The target is the signal recognition particle 19 kDa protein from a Candidatus Bathyarchaeota archaeon.

Target sequence: MRSLCKVFTVKLPGKAIVWLVYLDANLPRRLGRKVPKSLAIEAPTLSELTEACKRLKLEFQLREDARYPRIWWGRRGYIIVDKFASKSKLLKTLALEIRRLRNEKAEYGRR

Starting nanobody, numbered sequentially along the chain: EVQLVESGGGLVQAGGSLRLSCVASGISISSKTMAWYRQPPGNERDWVATIGSVLIIYADSVKGRFTVSRDNAKNTLYLQMNSLEPEDTATYYCWDFKRKIWGQGTLVTVSS

Folding the sequences together gives this model.
Amino acid sequence: MRSLCKVFTVKLPGKAIVWLVYLDANLPRRLGRKVPKSLAIEAPTLSELTEACKRLKLEFQLREDARYPRIWWGRRGYIIVDKFASKSKLLKTLALEIRRLRNEKAEYGRR
Amino acid sequence: EVQLVESGGGLVQAGGSLRLSCVASGISISSKTMAWYRQPPGNERDWVATIGSVLIIYADSVKGRFTVSRDNAKNTLYLQMNSLEPEDTATYYCWDFKRKIWGQGTLVTVSS
């Protein structure tokens, strides 16, 4: 799996699976967080992740009911998106867009 | 028939510039997510840059030196490469995420 998936992904730039837990500021990296805590999102939602994809004009497939294996009780769901960048940059790009979305809603709510 | 054809590669001295082209036929690249990859001699293919309708993003190793763009009227994807270094030596490929096709590649050699 390790070598075949690596070779296949590099040779054919495939798709990326983005679980909500990857972006979750309340989880340590051991439990699935894959972005720095400073870029991560507190209690991210699947709606926010899909909205980020829509704002970036990215095609995606949504899987709402899946549970991340290490966190049965945690937030469910992931998206499948074209691997438009290295995995690290892809995740950071999505996290930053969710942060922008939240900042816009916070500004609007103060009016 | 759907094809991507890269061109513009060649031999260039370090510090120099090159502009690569990727001409698409049989498909429109307008608003599509497209990418450039490169394969250094004897190594795996590495991601360089991606351009979508909104998103433009670069690998850290080329950010600030390379610029991806496209001309929808000519159905052509470009990669402007400035401040070239010997480690940029590779065969460069364009990639269409939706059709999952590669071009045949164009070789860039950067001499010191």

Every structure and binding outcome here comes from computation, and none is measured.

What is the net effect on binding when the starting design takes I57T and Y58L?

Prediction: A large loss. In the binder's CDR2, Ile57 originally packs against target Ala85 and Lys89, while Tyr58 only grazes that lysine. The variant has no reliable pose. Threonine may be too small and polar to replace isoleucine, though the substitutions are not tested separately.

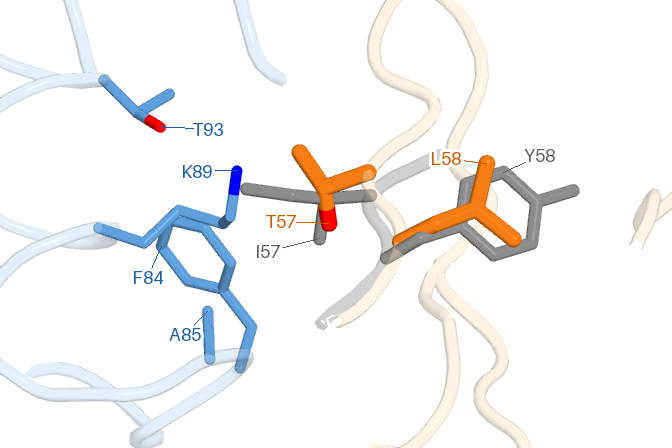
I57T and Y58L near target Phe84, Ala85, Lys89 and Thr93, with old side chains gray, new ones orange and target residues blue. The close-ups each come from a single predicted structure, whose polar contacts are dashed; the description keeps to bonds found in a majority of the models.

Do L55Q and W95F raise, lower or preserve binding?

Prediction: They lower it sharply. The binder's Leu55 in CDR2 rests on target Phe84, and its Trp95 in CDR3 covers target Leu12 and Pro13. With a polar amide at 55 and a smaller ring at 95, no dependable pose emerges. Either change could disturb this nonpolar packing.

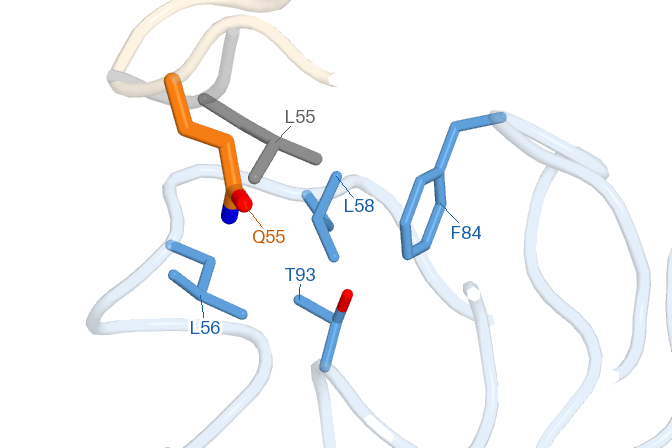
L55Q, laid onto the earlier design's pose, near target Leu56, Leu58, Phe84 and Thr93.

Do K32R, S53I and W95Y leave binding unchanged?

Prediction: No, binding goes up. In CDR2, Ser53 only brushes target Lys57, whereas Ile53 packs against it, plausibly along the lysine's nonpolar stem. Tyr95 keeps the tryptophan's contacts with target Leu12 and Pro13, and the binder's Lys100 now reaches Leu12 too. CDR1 position 32 makes no lasting contact before or after. The credit cannot be divided, and all three substitutions carry forward in the best design so far.

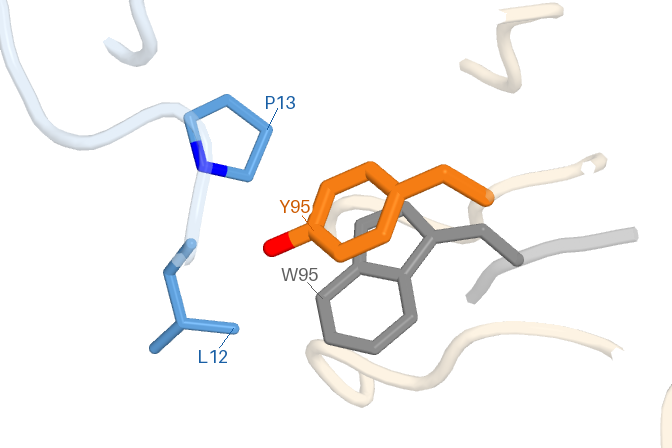
W95Y beside target Leu12 and Pro13.

Do Y95L and F97H bring about stronger binding than the best design so far?

Prediction: No, binding weakens greatly. In CDR3, Leu95 keeps target Pro13 but loses Leu12. Phe97 lies against target Pro13, Asp82, Lys83 and Phe84, while the more polar His97 reaches only Pro13. The binder's framework Trp47 also loses its hydrogen bond to the Phe84 backbone, suggesting that the disruption spreads beyond the loop.

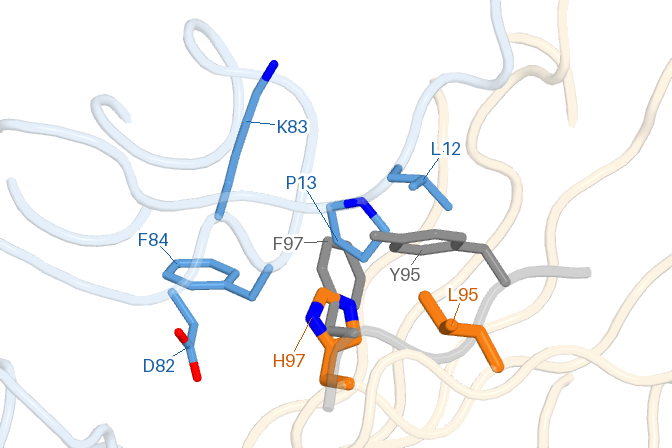
F97H and Y95L with target Leu12, Pro13, Asp82, Lys83 and Phe84.

What is the net effect on binding of I53L, I57T and Y58F?

Prediction: A large loss. The model cannot place this variant with confidence. The substitutions at 53, against target Lys57, and 58, at the edge of target Lys89, are conservative. Threonine again displaces Ile57 from target Ala85 and Lys89, making it the likeliest suspect.

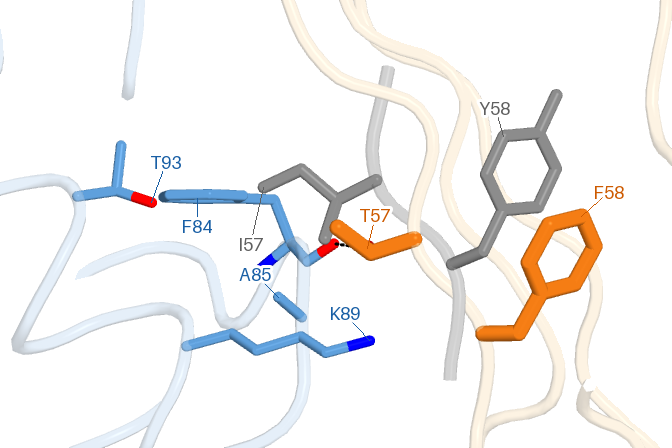
I57T and Y58F near target Phe84, Ala85, Lys89 and Thr93.

Do I53V, I57V and F97Y raise, lower or preserve binding?

Prediction: They lower it. Val53 still packs on target Lys57, but the shortened Val57 only skims target Phe84, Ala85 and Thr93. Tyr97 retains target Pro13, Asp82 and Phe84 while losing Lys83, and the binder's Lys100 leaves target Leu12. Looser packing overall may explain the decline.

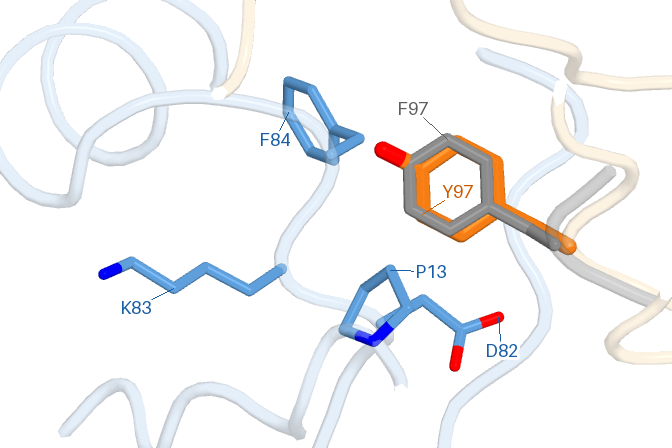
F97Y with target Pro13, Asp82, Lys83 and Phe84.

Does F97Y alone leave binding unchanged?

Prediction: No, binding drops steeply. Adding a hydroxyl to the ring that meets target Pro13, Asp82, Lys83 and Phe84 leaves no credible pose. The site may tolerate extra length or polarity poorly. The contacts do not explain why the same substitution fares less badly in the previous combination.

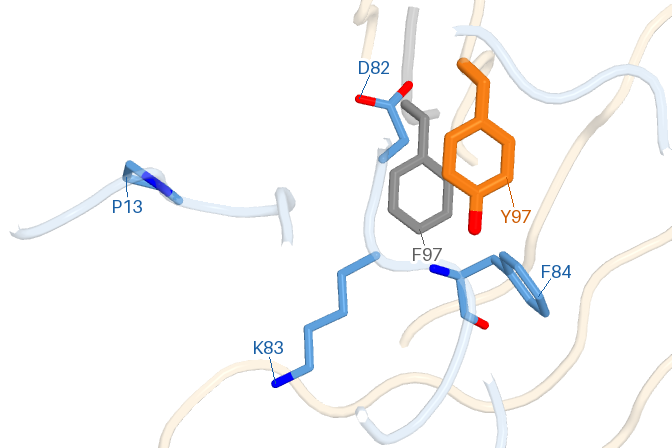
F97Y alone, near target Pro13, Asp82, Lys83 and Phe84.

Do I53W and Y58E bring about stronger binding?

Prediction: No, binding becomes much weaker. Trp53 still packs on target Lys57, and Glu58 merely grazes target Lys89, forming no salt bridge despite their opposite charges. The binder's Tyr95 and Lys100 both lose target Leu12. The bulky tryptophan may unsettle the fit, but the contacts hardly account for so large a drop.

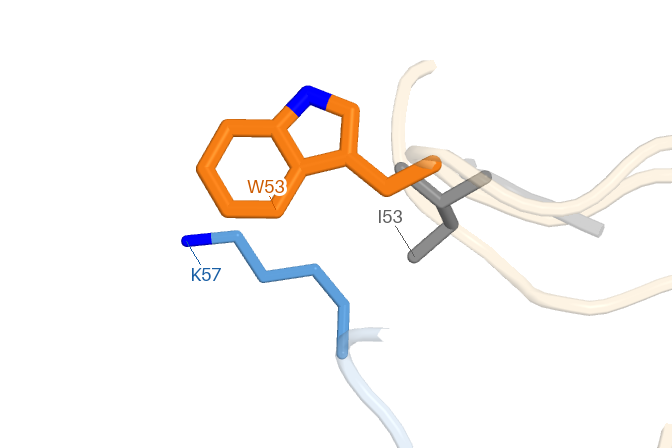
I53W beside target Lys57.

What is the net effect on binding of I57N and K100N?

Prediction: A large loss. Short polar amides replace Ile57, which packs on target Ala85 and Lys89, and CDR3 Lys100, which packs on target Leu12. No convincing pose remains, perhaps because both sites lose hydrocarbon surface.

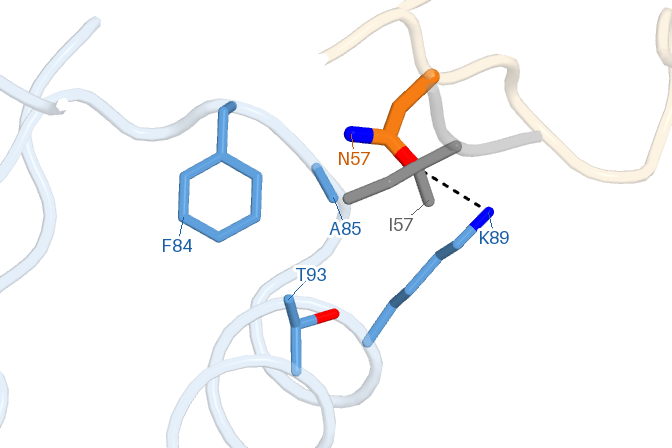
I57N near target Phe84, Ala85, Lys89 and Thr93.

Does Y95F raise, lower or preserve binding?

Prediction: It roughly preserves it. Phe95 covers target Leu12 and Pro13 as tyrosine does, and the binder's Lys100 gains a salt bridge to target Asp82 without clear benefit. The hydroxyl seems dispensable, which casts suspicion on L55Q in the earlier pairing with W95F. Tyr95 stays.

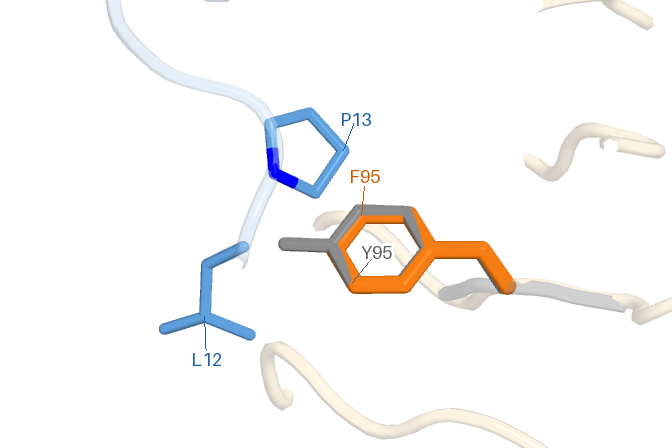
Y95F beside target Leu12 and Pro13.

Does T50L leave binding unchanged?

Prediction: No, binding falls a long way. Thr50 in CDR2 both packs on target Phe84 and hydrogen-bonds to its backbone. Leucine is larger and lacks the hydroxyl, and the variant finds no reliable pose. Even beside a nonpolar residue, a small polar side chain can matter.

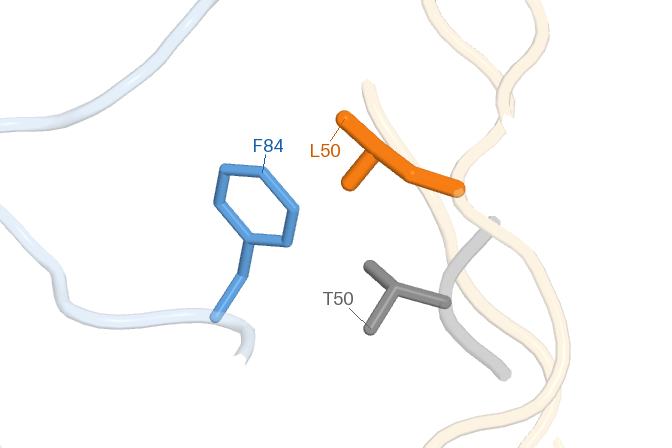
T50L beside target Phe84.

Does Y58G bring about stronger binding?

Prediction: No, binding about matches the best design so far. Position 58 only brushes target Lys89 with or without its ring, so that side chain apparently contributes little. The binder's Lys100 loses target Leu12 at no evident cost. Tyr58 is retained.

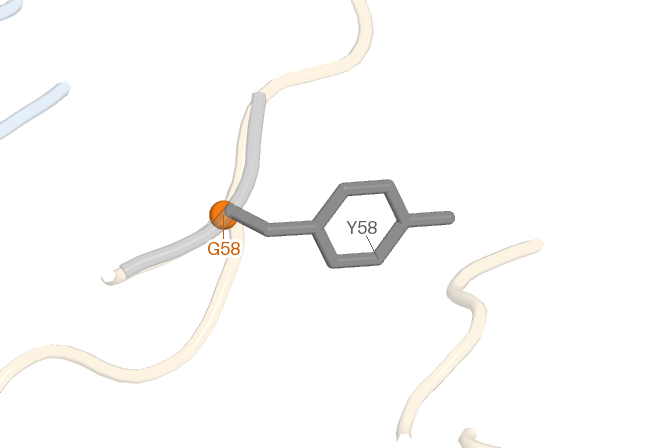
Y58G, with no target residue close enough to be drawn.

What is the net effect on binding of L55F, I57N and Y95A?

Prediction: A large loss. Phe55 enlarges the side chain on target Phe84, Asn57 puts an amide by target Ala85 and Lys89, and Ala95 removes the ring over target Leu12 and Pro13. The pose becomes too uncertain to read. The latter two substitutions give up packing surface and could mask any effect of Phe55.

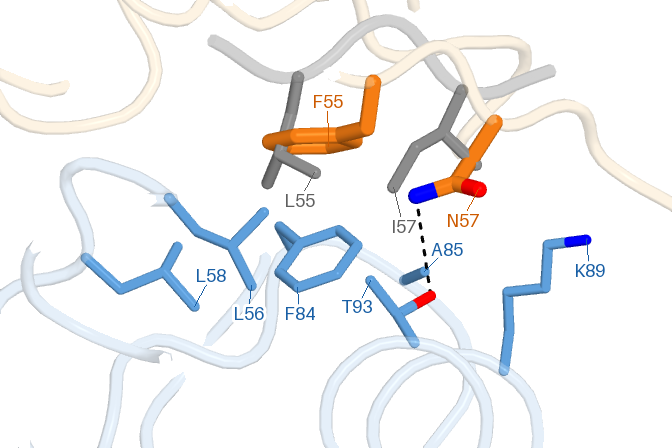
I57N and L55F near target Leu56, Leu58, Phe84, Ala85, Lys89 and Thr93.

Does Y58H raise, lower or preserve binding?

Prediction: It more or less preserves it. Histidine stays as marginal to target Lys89 as tyrosine. Target Leu12 trades contact with the binder's Tyr95 and Lys100 for its framework Trp102, an apparently even exchange. The substitution is not kept.

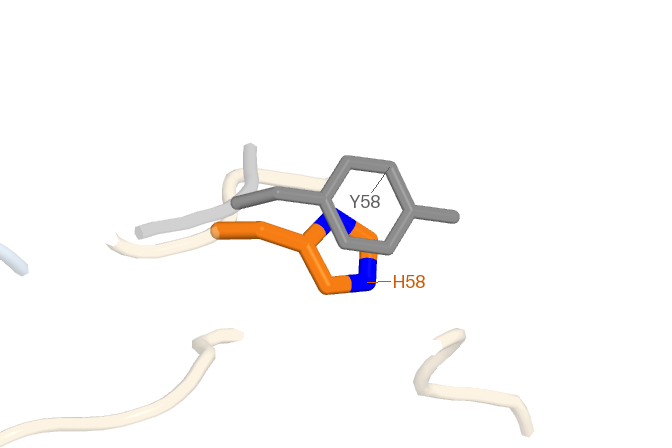
Y58H, with no target residue near enough to show.

Do V54F and K100I leave binding unchanged?

Prediction: No, binding goes far down. Val54 in CDR2 fits against target Leu56 and Lys57, where a ring may be too bulky. Ile100 removes the charge and reach of the lysine beside target Leu12. With no trustworthy pose, neither can be singled out.

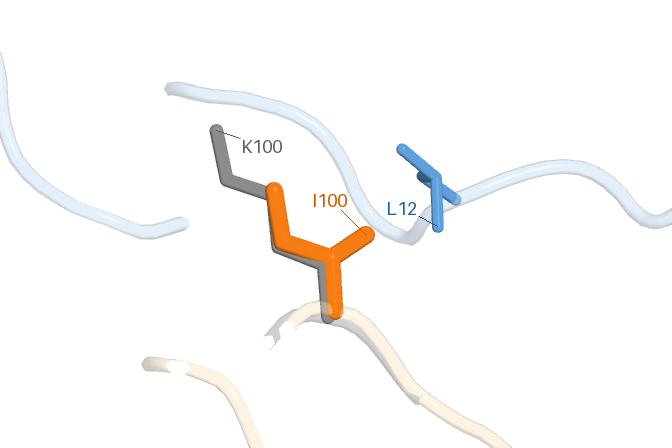
K100I, laid onto the earlier design's pose, beside target Leu12.

Do T50N, A59D and Y95I bring about stronger binding?

Prediction: No, binding weakens severely. Asparagine can form hydrogen bonds, but may not reproduce Thr50's geometry against target Phe84. Asp59 adds charge where CDR2 only skims target Lys89, and Ile95 removes the ring from target Leu12 and Pro13. The model settles on no pose, leaving the cause open.

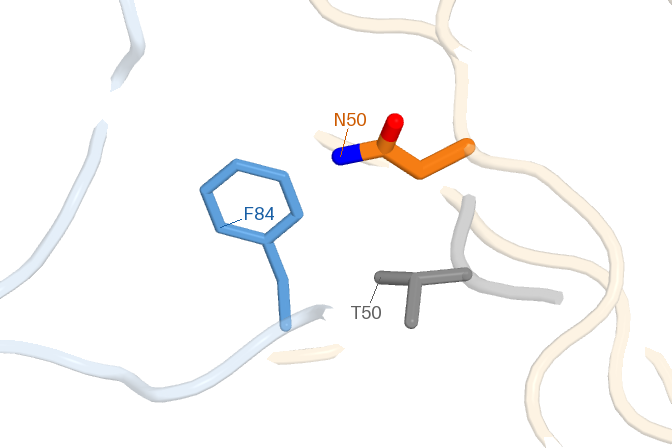
T50N beside target Phe84.

What is the net effect on binding of Y58S?

Prediction: Essentially none. Serine, like tyrosine, makes only glancing contact with target Lys89. The binder's Lys63 moves near that like-charged residue without an apparent penalty. Position 58 again looks tolerant, and the best design so far is unchanged.

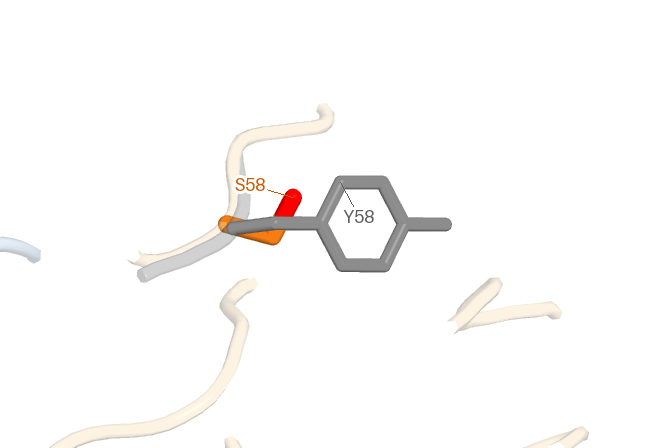
Y58S, with no target residue within drawing range.

Does F97V raise, lower or preserve binding?

Prediction: It raises it. Val97 keeps target Asp82 and Phe84, gives up Pro13 and Lys83, and the pose shifts. The binder's Lys98 now packs on target Glu59 and forms a salt bridge with it, while its Lys100 reaches target Pro13. Some contacts go, including the hydrogen bond from binder Trp47 to target Phe84 and the packing of binder Ile57 on target Ala85. A compact nonpolar side chain seems to let CDR3 settle more favorably, as histidine and tyrosine do not. F97V carries forward.

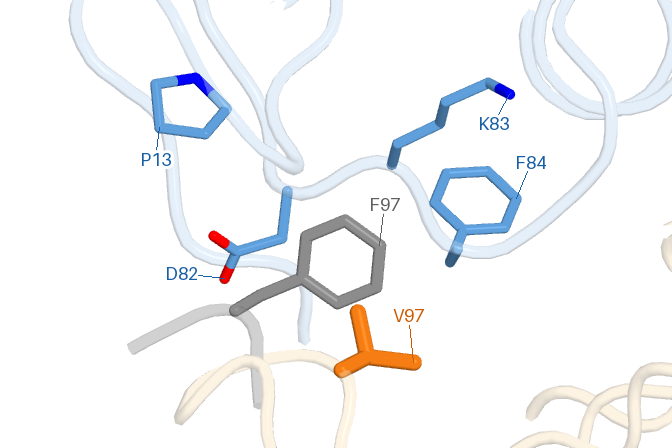
F97V with target Pro13, Asp82, Lys83 and Phe84.

Do L55F and I57L leave binding unchanged?

Prediction: No, binding goes up. Leu55 packs only on target Phe84, whereas Phe55 also reaches target Leu56 and Leu58. At binder position 57, leucine keeps target Phe84 and exchanges Lys89 for Thr93. Fuller coverage of this nonpolar patch plausibly explains the gain, although neither substitution is isolated. Both are kept.

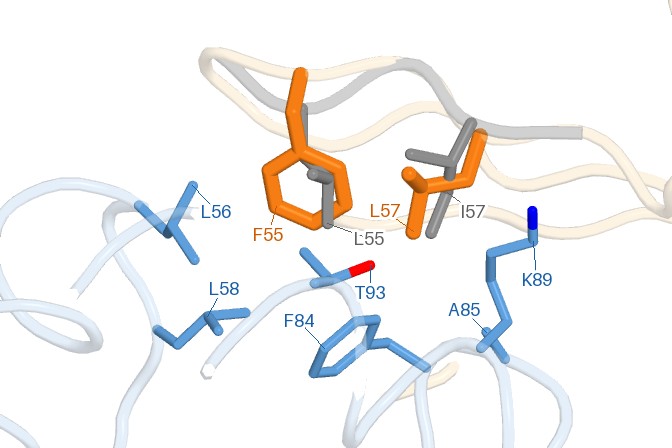
I57L and L55F with target Leu56, Leu58, Phe84, Ala85, Lys89 and Thr93.

The best design overall combines K32R, S53I, L55F, I57L, W95Y and F97V. Its modelled interface is confident, and it is predicted to bind far better than the start.

Final sequence: EVQLVESGGGLVQAGGSLRLSCVASGISISSRTMAWYRQPPGNERDWVATIGIVFILYADSVKGRFTVSRDNAKNTLYLQMNSLEPEDTATYYCYDVKRKIWGQGTLVTVSS

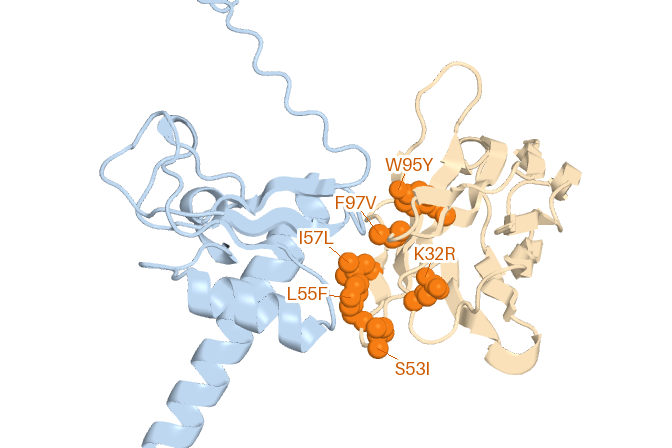
The whole final complex, with the target pale blue, the binder pale orange and the side chains that differ from the start as orange spheres.

The predictions favor a binder that surrounds target Phe84. Binder Thr50 supplies a hydrogen bond to its backbone, while Phe55, Leu57 and a compact Val97 provide nonpolar packing. Binder Ile53, Val54 and Phe55 extend that coverage across target Leu56, Lys57 and Leu58, and framework Trp47 rests on target Ala85, Ser86 and Lys89. Complementary charges complete the interface, pairing binder Asp60 with target Lys89, binder Lys98 with target Glu59, and binder Lys100 with target Asp82.

The predictions argue against replacing binder Thr50 or putting tyrosine at 97. With less certainty, since these come only in combinations, they also disfavor polar side chains at binder positions 55, 57 and 97, a shortened side chain at 57, bulky rings at 53 and 54, and loss of Lys100. An aromatic residue at 95 is the safer choice, although it makes no steady contact in the final pose. Position 58 accepts glycine, serine or histidine with little predicted effect.